The surface this binder covers belongs to a bacterial response regulator and is built mostly from helices, with a loop running alongside. It offers a patch of nonpolar side chains bordered by charged ones.

Target sequence: MNKILIVDDEKAIRDVLSDTLSFLGYEVTVASSGHEGFSLFLNDSFGLVFTDMHMPGMDGWSLARRIKDKSPNTPVVLITGSEKETVMKKLKGSFVDTVLFKPACLEDIQKTVQRLLHSRALTRRGTPSVSDSVSSQRYMKAEEQ

The starting design is a 77-residue minibinder: SRALAAARTFLAETPDPRYQLIFDRDLARAEREYKREKKANGGKPPKGAPDNPNPLETFRLDKAGERMAALFMNVPQ

Predicted starting complex, target first:
């Protein structure tokens, strides 16, 4: 699944992140608010969501929670310029899967998306076939519903 | 602009040619925006474009620079 949702109220970030992910071969949908982003999420199927941390109304933490309520296996990435220690403290116990700090590099963006889409694919496939049953595979691969 | 100057330096120094391709995408987006905004503004250049005798070029370079800076660079205030 190569569809990515980008939610950010800052047009410059929406535009450059959209152009970057499209260049990397992903299909991108953008939203300018948490509410718009969640509405789009409910009406389409996305493999990953990028969200800004600070947005008027529904912020990125709240958006992540709402997304996970509907689809627990959809990865949510927070992209932020906020202070690292403050963000990392709040990340603990949150519904956000990982954080990309600005300034980001192209390699980190690409690797994060590849890792999360790959991990989601393994998690979503219920009881995987022969490879998981042959070697007492980790619970996540075998038991995910 | 400060963002454009930083973007030009970054693009000149980076060994990764993919950043230039992304910048080119940003330039094309900014050109479409300029044309759309100009049409909506009665054929007059968009707000923030007029400091240069070539307002399309100034607008698209500034926007693409801002976009690159917003994601990929630290640009001092």
């Amino acid at each position: 699944m190569n569809k990515i949702l980008i939610v950010d109220d800052e047009k410059a970030i929406r535009d450059v992140l959209s152009d970057t992910l499209s260049f990397l071969g992903y299909e991108v949908t953008v939203a300018s608010s948490g509410h718009e982003g969640f509405s789009l999420f409910l009406n389409d199927s996305f493999g990953l969501v990028f969200t800004d941390m600070h947005m008027p109304g529904m912020d990125g933490w709240s958006l992540a929670r709402r997304i996970k309520d509907k689809s627990p296996n959809t990865p949510v990435v927070l992209i932020t310029g906020s202070e690292k220690e403050t963000v990392m403290k709040k990340l603990k116990g949150s519904f956000v899967d990982t954080v990309l700090f600005k300034p980001a590099c192209l390699e980190d963006i690409q690797k994060t998306v590849q890792r999360l889409l790959h991990s989601r694919a393994l998690t979503r496939r219920g009881t995987p076939s022969v490879s998981d049953s042959v070697s007492s595979q980790r619970y996540m691969k075998a038991e995910e519903q | 602009s400060r963002a454009l100057a930083a973007a030009r330096t970054f693009l000149a120094e980076t060994p990764d040619p993919r950043y230039q391709l992304i910048f080119d995408r940003d330039l094309a987006r900014a050109e479409r925006e300029y044309k759309r905004e100009k049409k909506a503004n009665g054929g007059k250049p968009p707000k923030g474009a007029p400091d240069n005798p070539n307002p399309l070029e100034t607008f698209r370079l500034d926007k693409a620079g801002e976009r690159m800076a917003a994601l990929f660079m630290n640009v001092p205030q």

The target's nonpolar patch includes I13, V16, L17, F23, L106 and I109, with K11, D15 and D19 at its edge and P103 and A104 in the loop. The binder meets it with helix 2, helix 3 and the loop that follows. All structures and outcomes here are computed, so however believable a binding effect looks, it has not been measured. Each variant makes its swaps in the best binder so far, the incumbent, and is compared with it.

What happens with I22→E + M73→Y? The binder's I22, in helix 2, rests against target T20, F23 and L106, while its loop residue M73 only grazes target P103.

Prediction: The pair is expected to destabilize the complex greatly, and no reliable pose emerges. Burying a carboxylate among nonpolar side chains is the likely cost, though the tyrosine may contribute.

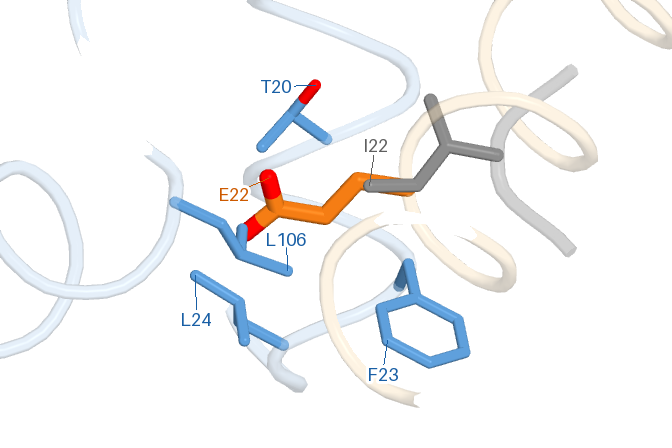
I22→E on the incumbent's pose near target T20, F23, L24 and L106, with the old side chain gray, the new one orange and target residues blue. Only one of the repeated predictions is pictured each time, with dashes for its possible hydrogen bonds; a bond that most other predictions lack is treated as absent in the text.

How does R67→I + F72→K fare? R67, in helix 3, lies along target A12, D15 and V16 and forms a salt bridge with D15. The loop's F72 covers target V16 and T20.

Prediction: Strong destabilization is predicted, with no dependable placement of the binder. Isoleucine cannot form the salt bridge, and lysine brings charge to a largely nonpolar site; either could be responsible.

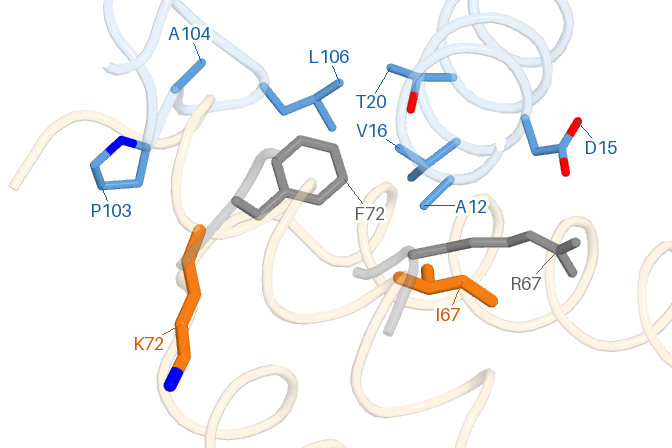
R67→I + F72→K on the incumbent's pose, near target D15, V16 and T20.

Now consider Y19→R + E33→I, both in helix 2. Y19 leans on target L106 and hydrogen-bonds to its backbone, and E33 pairs with target K11 while sitting near the like-charged D15. What follows?

Prediction: These swaps are predicted to destabilize the complex severely, leaving its geometry uncertain. Losing the aromatic ring and the salt bridge probably outweighs any relief from repulsion.

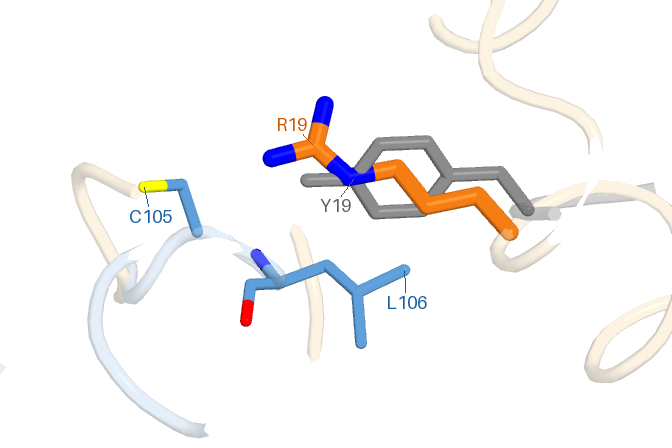
Y19→R on the incumbent's pose, beside target C105 and L106.

What about A70→L + N74→P? A70, in helix 3, touches target I13, and N74, in the loop, touches target P103.

Prediction: The variant is predicted to destabilize the complex. Both new residues keep those partners, but binder F72 trades target V16 for L106. Extra bulk or proline's restricted backbone may shift the loop.

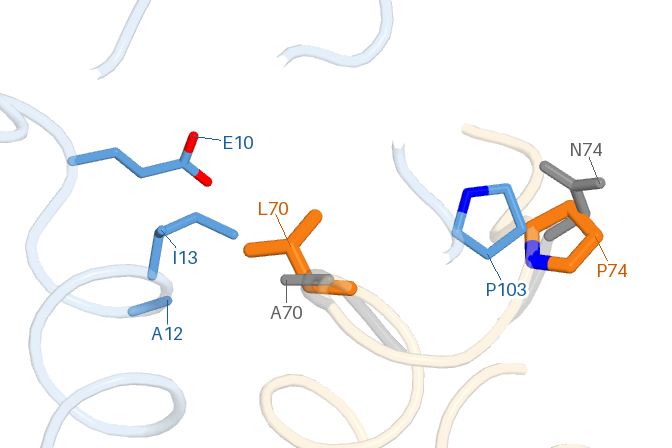
A70→L + N74→P with target E10, A12, I13 and P103.

Take D26→A + R29→Y, in helix 2. D26 sits close to target D19, acid against acid, and R29 forms salt bridges with target D15 and D19. Which way does it go?

Prediction: The modelled complex is heavily destabilized and has no well-defined pose. Alanine should remove a repulsion, so suspicion falls on the loss of arginine's positive charge.

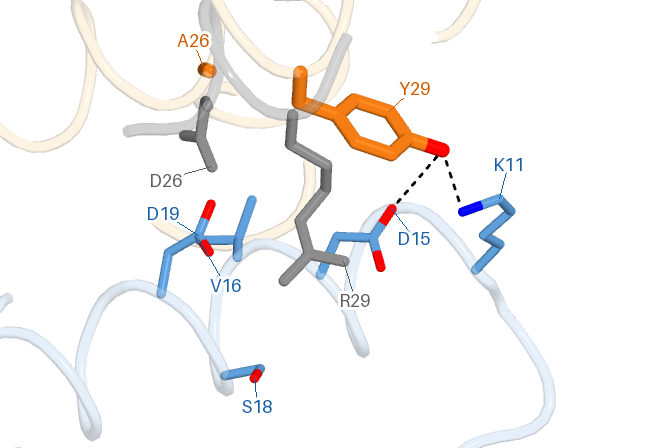
D26→A + R29→Y near target K11, D15, V16 and D19.

What does M68→Q + F72→A do? M68, in helix 3, just brushes target V16, while F72 lies over V16 and T20.

Prediction: It is predicted to destabilize the complex sharply, and the binder finds no convincing position. Trimming the ring to a methyl group probably leaves a gap, although the more polar glutamine may also matter.

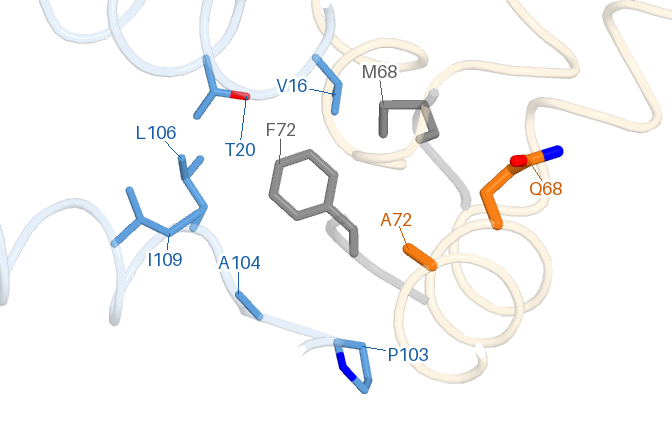
M68→Q + F72→A on the incumbent's pose, near target V16, T20 and L106.

And R18→F + E33→D? R18, in helix 2, stretches across target F23 and L106 and hydrogen-bonds to Q110. E33 reaches target K11.

Prediction: A large destabilization is computed, without a trustworthy pose. Phenylalanine suits nonpolar neighbors but cannot make arginine's hydrogen bond, and the shorter aspartate may fall short of K11.

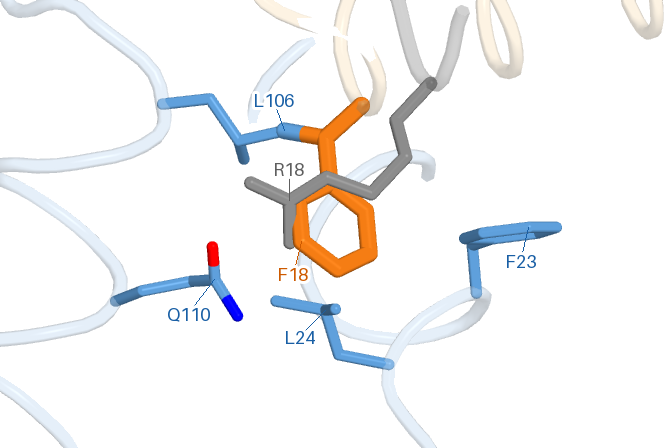
R18→F with target F23, L24, L106 and Q110.

Suppose the swaps are R18→Q + R29→Y, replacing the arginine that meets target F23, L106 and Q110 and the one that pairs with target D15 and D19. What then?

Prediction: The complex is predicted to be far less stable, and its arrangement is unresolved. Both variants containing R29→Y fare badly, which suggests those salt bridges matter, but neither tests that swap alone.

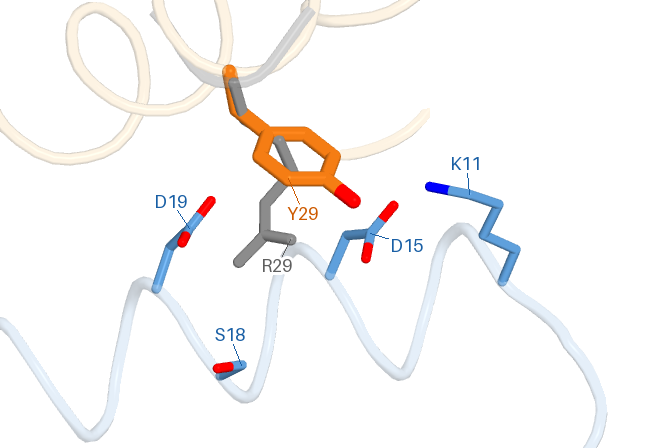
R29→Y on the incumbent's pose, near target K11, D15, S18 and D19.

Where does D26→N + M73→F lead? D26 faces the like charge of target D19, and M73 makes only glancing contact with target P103.

Prediction: This pair is predicted to stabilize the complex, and it becomes the incumbent, carrying both swaps forward. N26 settles against D19, binder A70 gains target A12, and F73 remains marginal at P103. An amide of aspartate's size removes the repulsion, which is the likelier explanation, though the swaps are not separated.

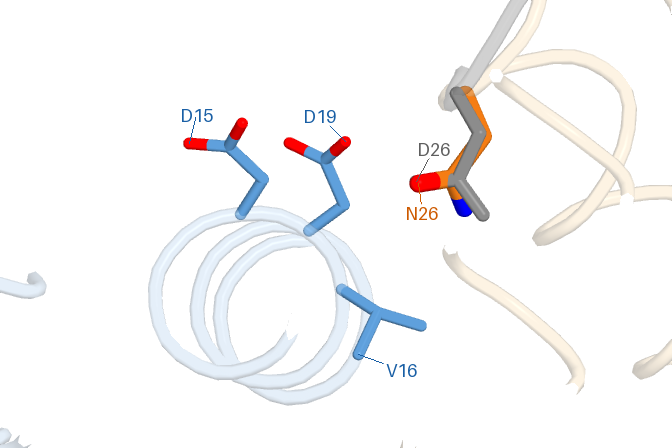
D26→N beside target D15, V16 and D19.

What comes of M68→V + F72→V? M68 skims target V16, and F72 presses on V16 and T20.

Prediction: The swaps are expected to destabilize the complex greatly, with no credible pose. Valine is nonpolar but short and branched, so it may neither fill the ring's space nor suit helix 3.

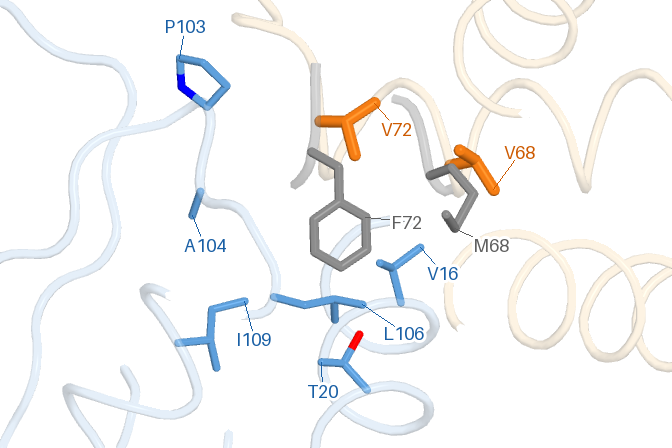
M68→V + F72→V near target V16, T20, L106 and I109.

How about R18→V + F72→L? R18 contacts target F23, L106 and Q110, and F72 spans target V16 and T20.

Prediction: Here the predicted destabilization is large, although a pose is retained. V18 keeps F23 and L106 but loses the hydrogen bond, and L72 keeps only V16. Binder I22, R25 and N26 gain interactions with target D19, while I22 leaves L106 and R67 no longer packs against D15 and V16. The smaller side chains seem to let the binder slip into a poorer fit.

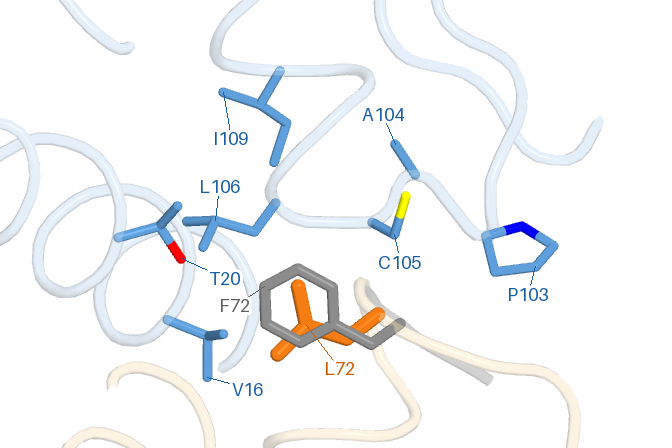
F72→L among target V16, T20, L106 and I109.

Consider R25→L + L71→V. R25, in helix 2, lies against target D19, S22 and F23 and hydrogen-bonds to the D19 backbone. L71, in helix 3, nestles among target V16, L17 and I109, with a backbone hydrogen bond to A104. What is the effect?

Prediction: Together they are predicted to destabilize the complex. L25 retains only packing with D19, and V71 keeps its backbone bond but no longer reaches I109. Both positions appear to benefit from length.

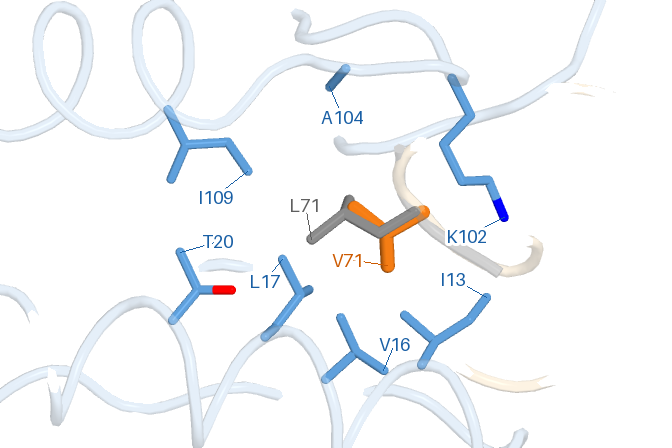
L71→V among target I13, V16, L17, A104 and I109.

What should we expect from R67→Q + L71→Q? R67 has the salt bridge to target D15, and L71 sits among target V16, L17 and I109.

Prediction: Severe destabilization is predicted, and the binder cannot be placed with confidence. Glutamine is probably a poor substitute at both sites, lacking charge for one and being too polar for the other.

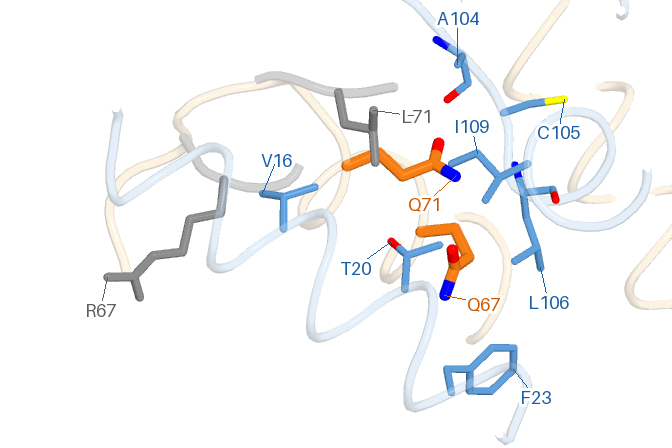
R67→Q + L71→Q on the incumbent's pose, near target V16, T20, A104 and I109.

What of N26→L + D62→N? N26 rests on target D19, while D62, in helix 3, has no lasting contact with the target.

Prediction: The variant is predicted to stabilize the complex and takes over as the incumbent, with both swaps kept. L26 touches V16 as well as D19, while binder R67 gives up V16. Leucine plausibly extends the nonpolar contact. N62 still makes no steady contact, but removing its charge could help indirectly.

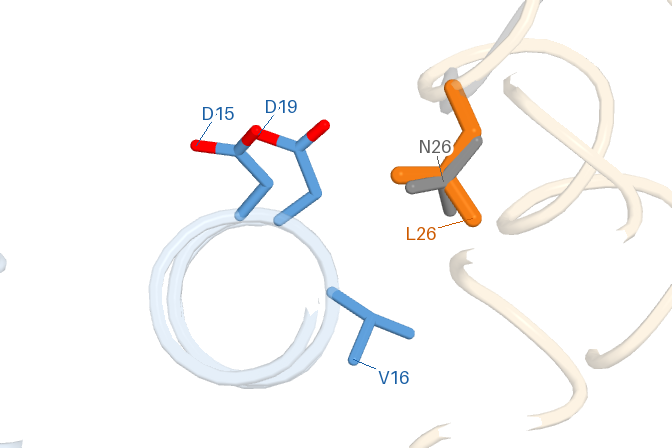
N26→L beside target D15, V16 and D19.

How does the complex respond to L21→E + N74→H? L21, in helix 2, touches target F23, and N74 touches target P103.

Prediction: Its computed stability is essentially unchanged, so the incumbent stays. Both new residues keep the same partners, though binder R25 loses target S22. These positions probably lie near the rim, where polar groups can remain in water.

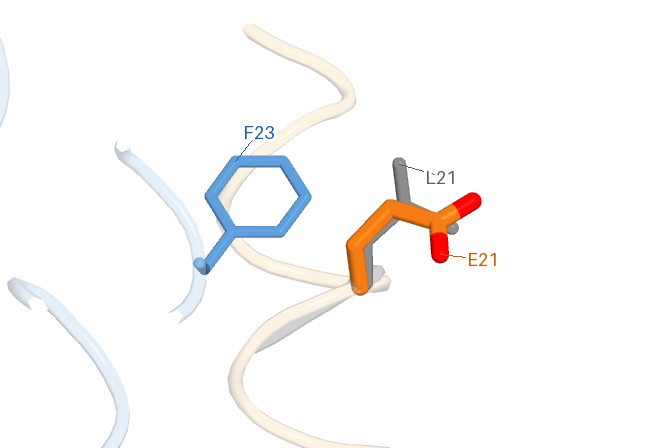
L21→E next to target F23.

What happens with Y19→R + L26→R? Y19 holds target L106 through packing and a backbone-directed hydrogen bond, and L26 meets target V16 and D19.

Prediction: The pair is predicted to destabilize the complex greatly, and no clear pose results. Arginine at 26 might pair with D19, but would crowd binder R25 and R29 with more positive charge. Y19→R also appeared in an earlier poor variant, so it may account for the loss.

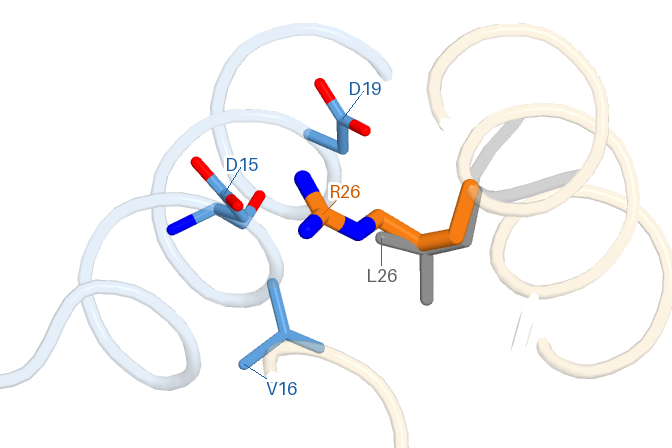
L26→R on the incumbent's pose, near target D15, V16 and D19.

And if the swaps are R29→V + F72→L? R29 bridges target D15 and D19, close to the like-charged K11, and F72 covers target V16 and T20.

Prediction: The modelled complex is strongly destabilized, its pose in doubt. Valine cannot pair with the acids, and leucine probably covers less surface than the ring.

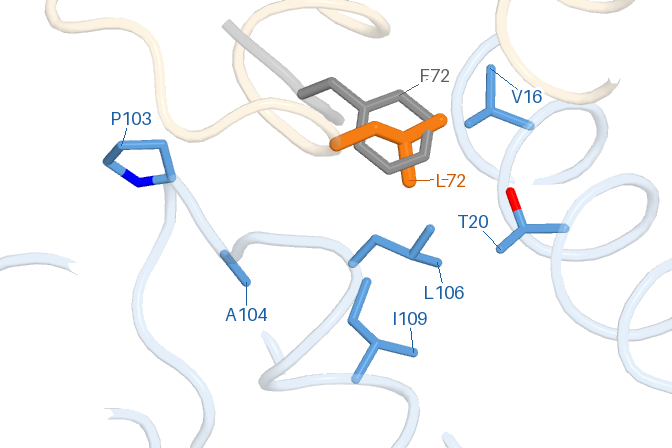
F72→L near target V16, T20, P103 and L106.

What does I22→T + M68→L bring? I22 fits against target T20, F23 and L106, and M68 scarcely reaches target V16.

Prediction: A steep loss of stability is predicted, with no reliable arrangement. Threonine keeps isoleucine's branching but is smaller and polar, a likely mismatch here. Every variant altering M68 also alters a well-packed residue, so its own role stays unclear.

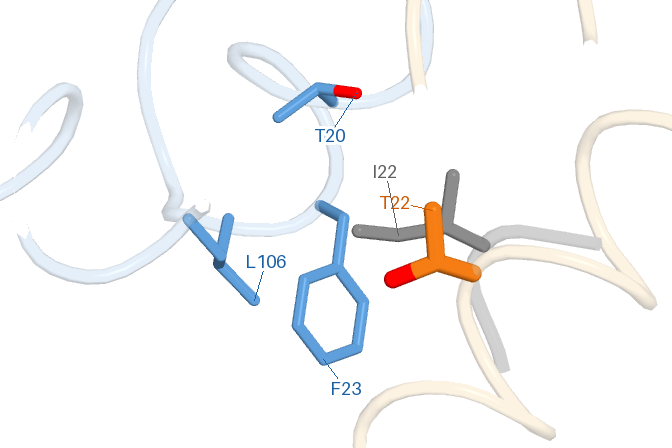
I22→T on the incumbent's pose, with target T20, F23 and L106.

How does A70→W + N74→V turn out? A70 sits against target A12 and I13, and N74 against target P103.

Prediction: These swaps are predicted to destabilize the complex greatly. W70 keeps both partners and adds target E10, but V74 lets go of P103 and binder R25 loses target S22. The indole may be too bulky for this spot, so an added contact need not mean a better fit.

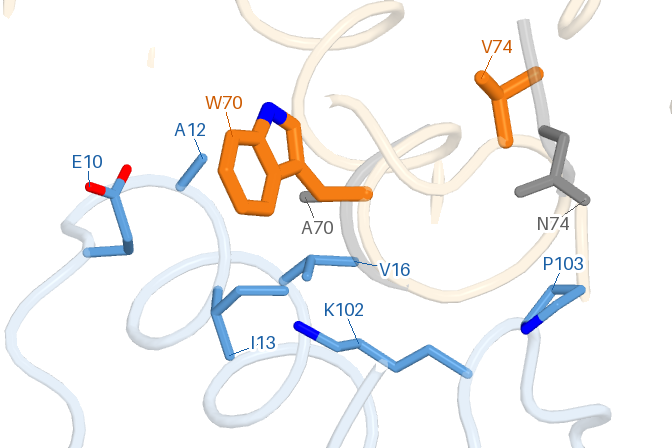
A70→W + N74→V with target E10, A12, I13 and P103.

The best design overall is the incumbent from N26→L + D62→N, which differs from the start by D26→L + D62→N + M73→F. Its modelled interface is confident, and it is predicted to form a much more stable complex than the starting design.

Final sequence: SRALAAARTFLAETPDPRYQLIFDRLLARAEREYKREKKANGGKPPKGAPDNPNPLETFRLNKAGERMAALFFNVPQ

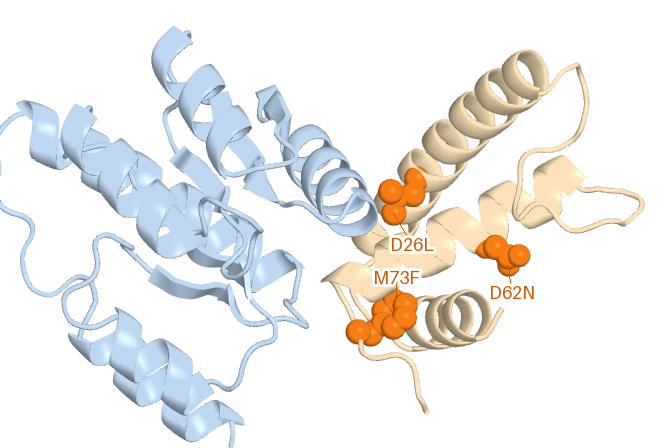
The whole final complex, with the target pale blue, the binder pale orange and the side chains that differ from the start as orange spheres.

What, then, does this target want? Because the swaps come in pairs, each position's preference is an inference. The predictions favor a well-filled nonpolar center: binder I22 against target T20, F23 and L106, L71 reaching L17 and I109, and the aromatic F72 over V16 and T20. Beside it, they favor binder Y19 on target L106, and long arginines at 18 and 25 that lie across target F23 and hydrogen-bond to Q110 and the D19 backbone, respectively.

Along the acidic edge, they favor binder R29 and R67 for salt bridges to target D15 and, for R29, D19. Binder position 26 does best with an uncharged residue, leucine in the best design, that can touch both V16 and D19. Position 70 seems best kept small, while 21 and 74 tolerate glutamate and histidine. The predictions argue against an acid facing target D19, polar or shortened side chains in the center, removal of the interface arginines, and bulk beside target A12 and I13.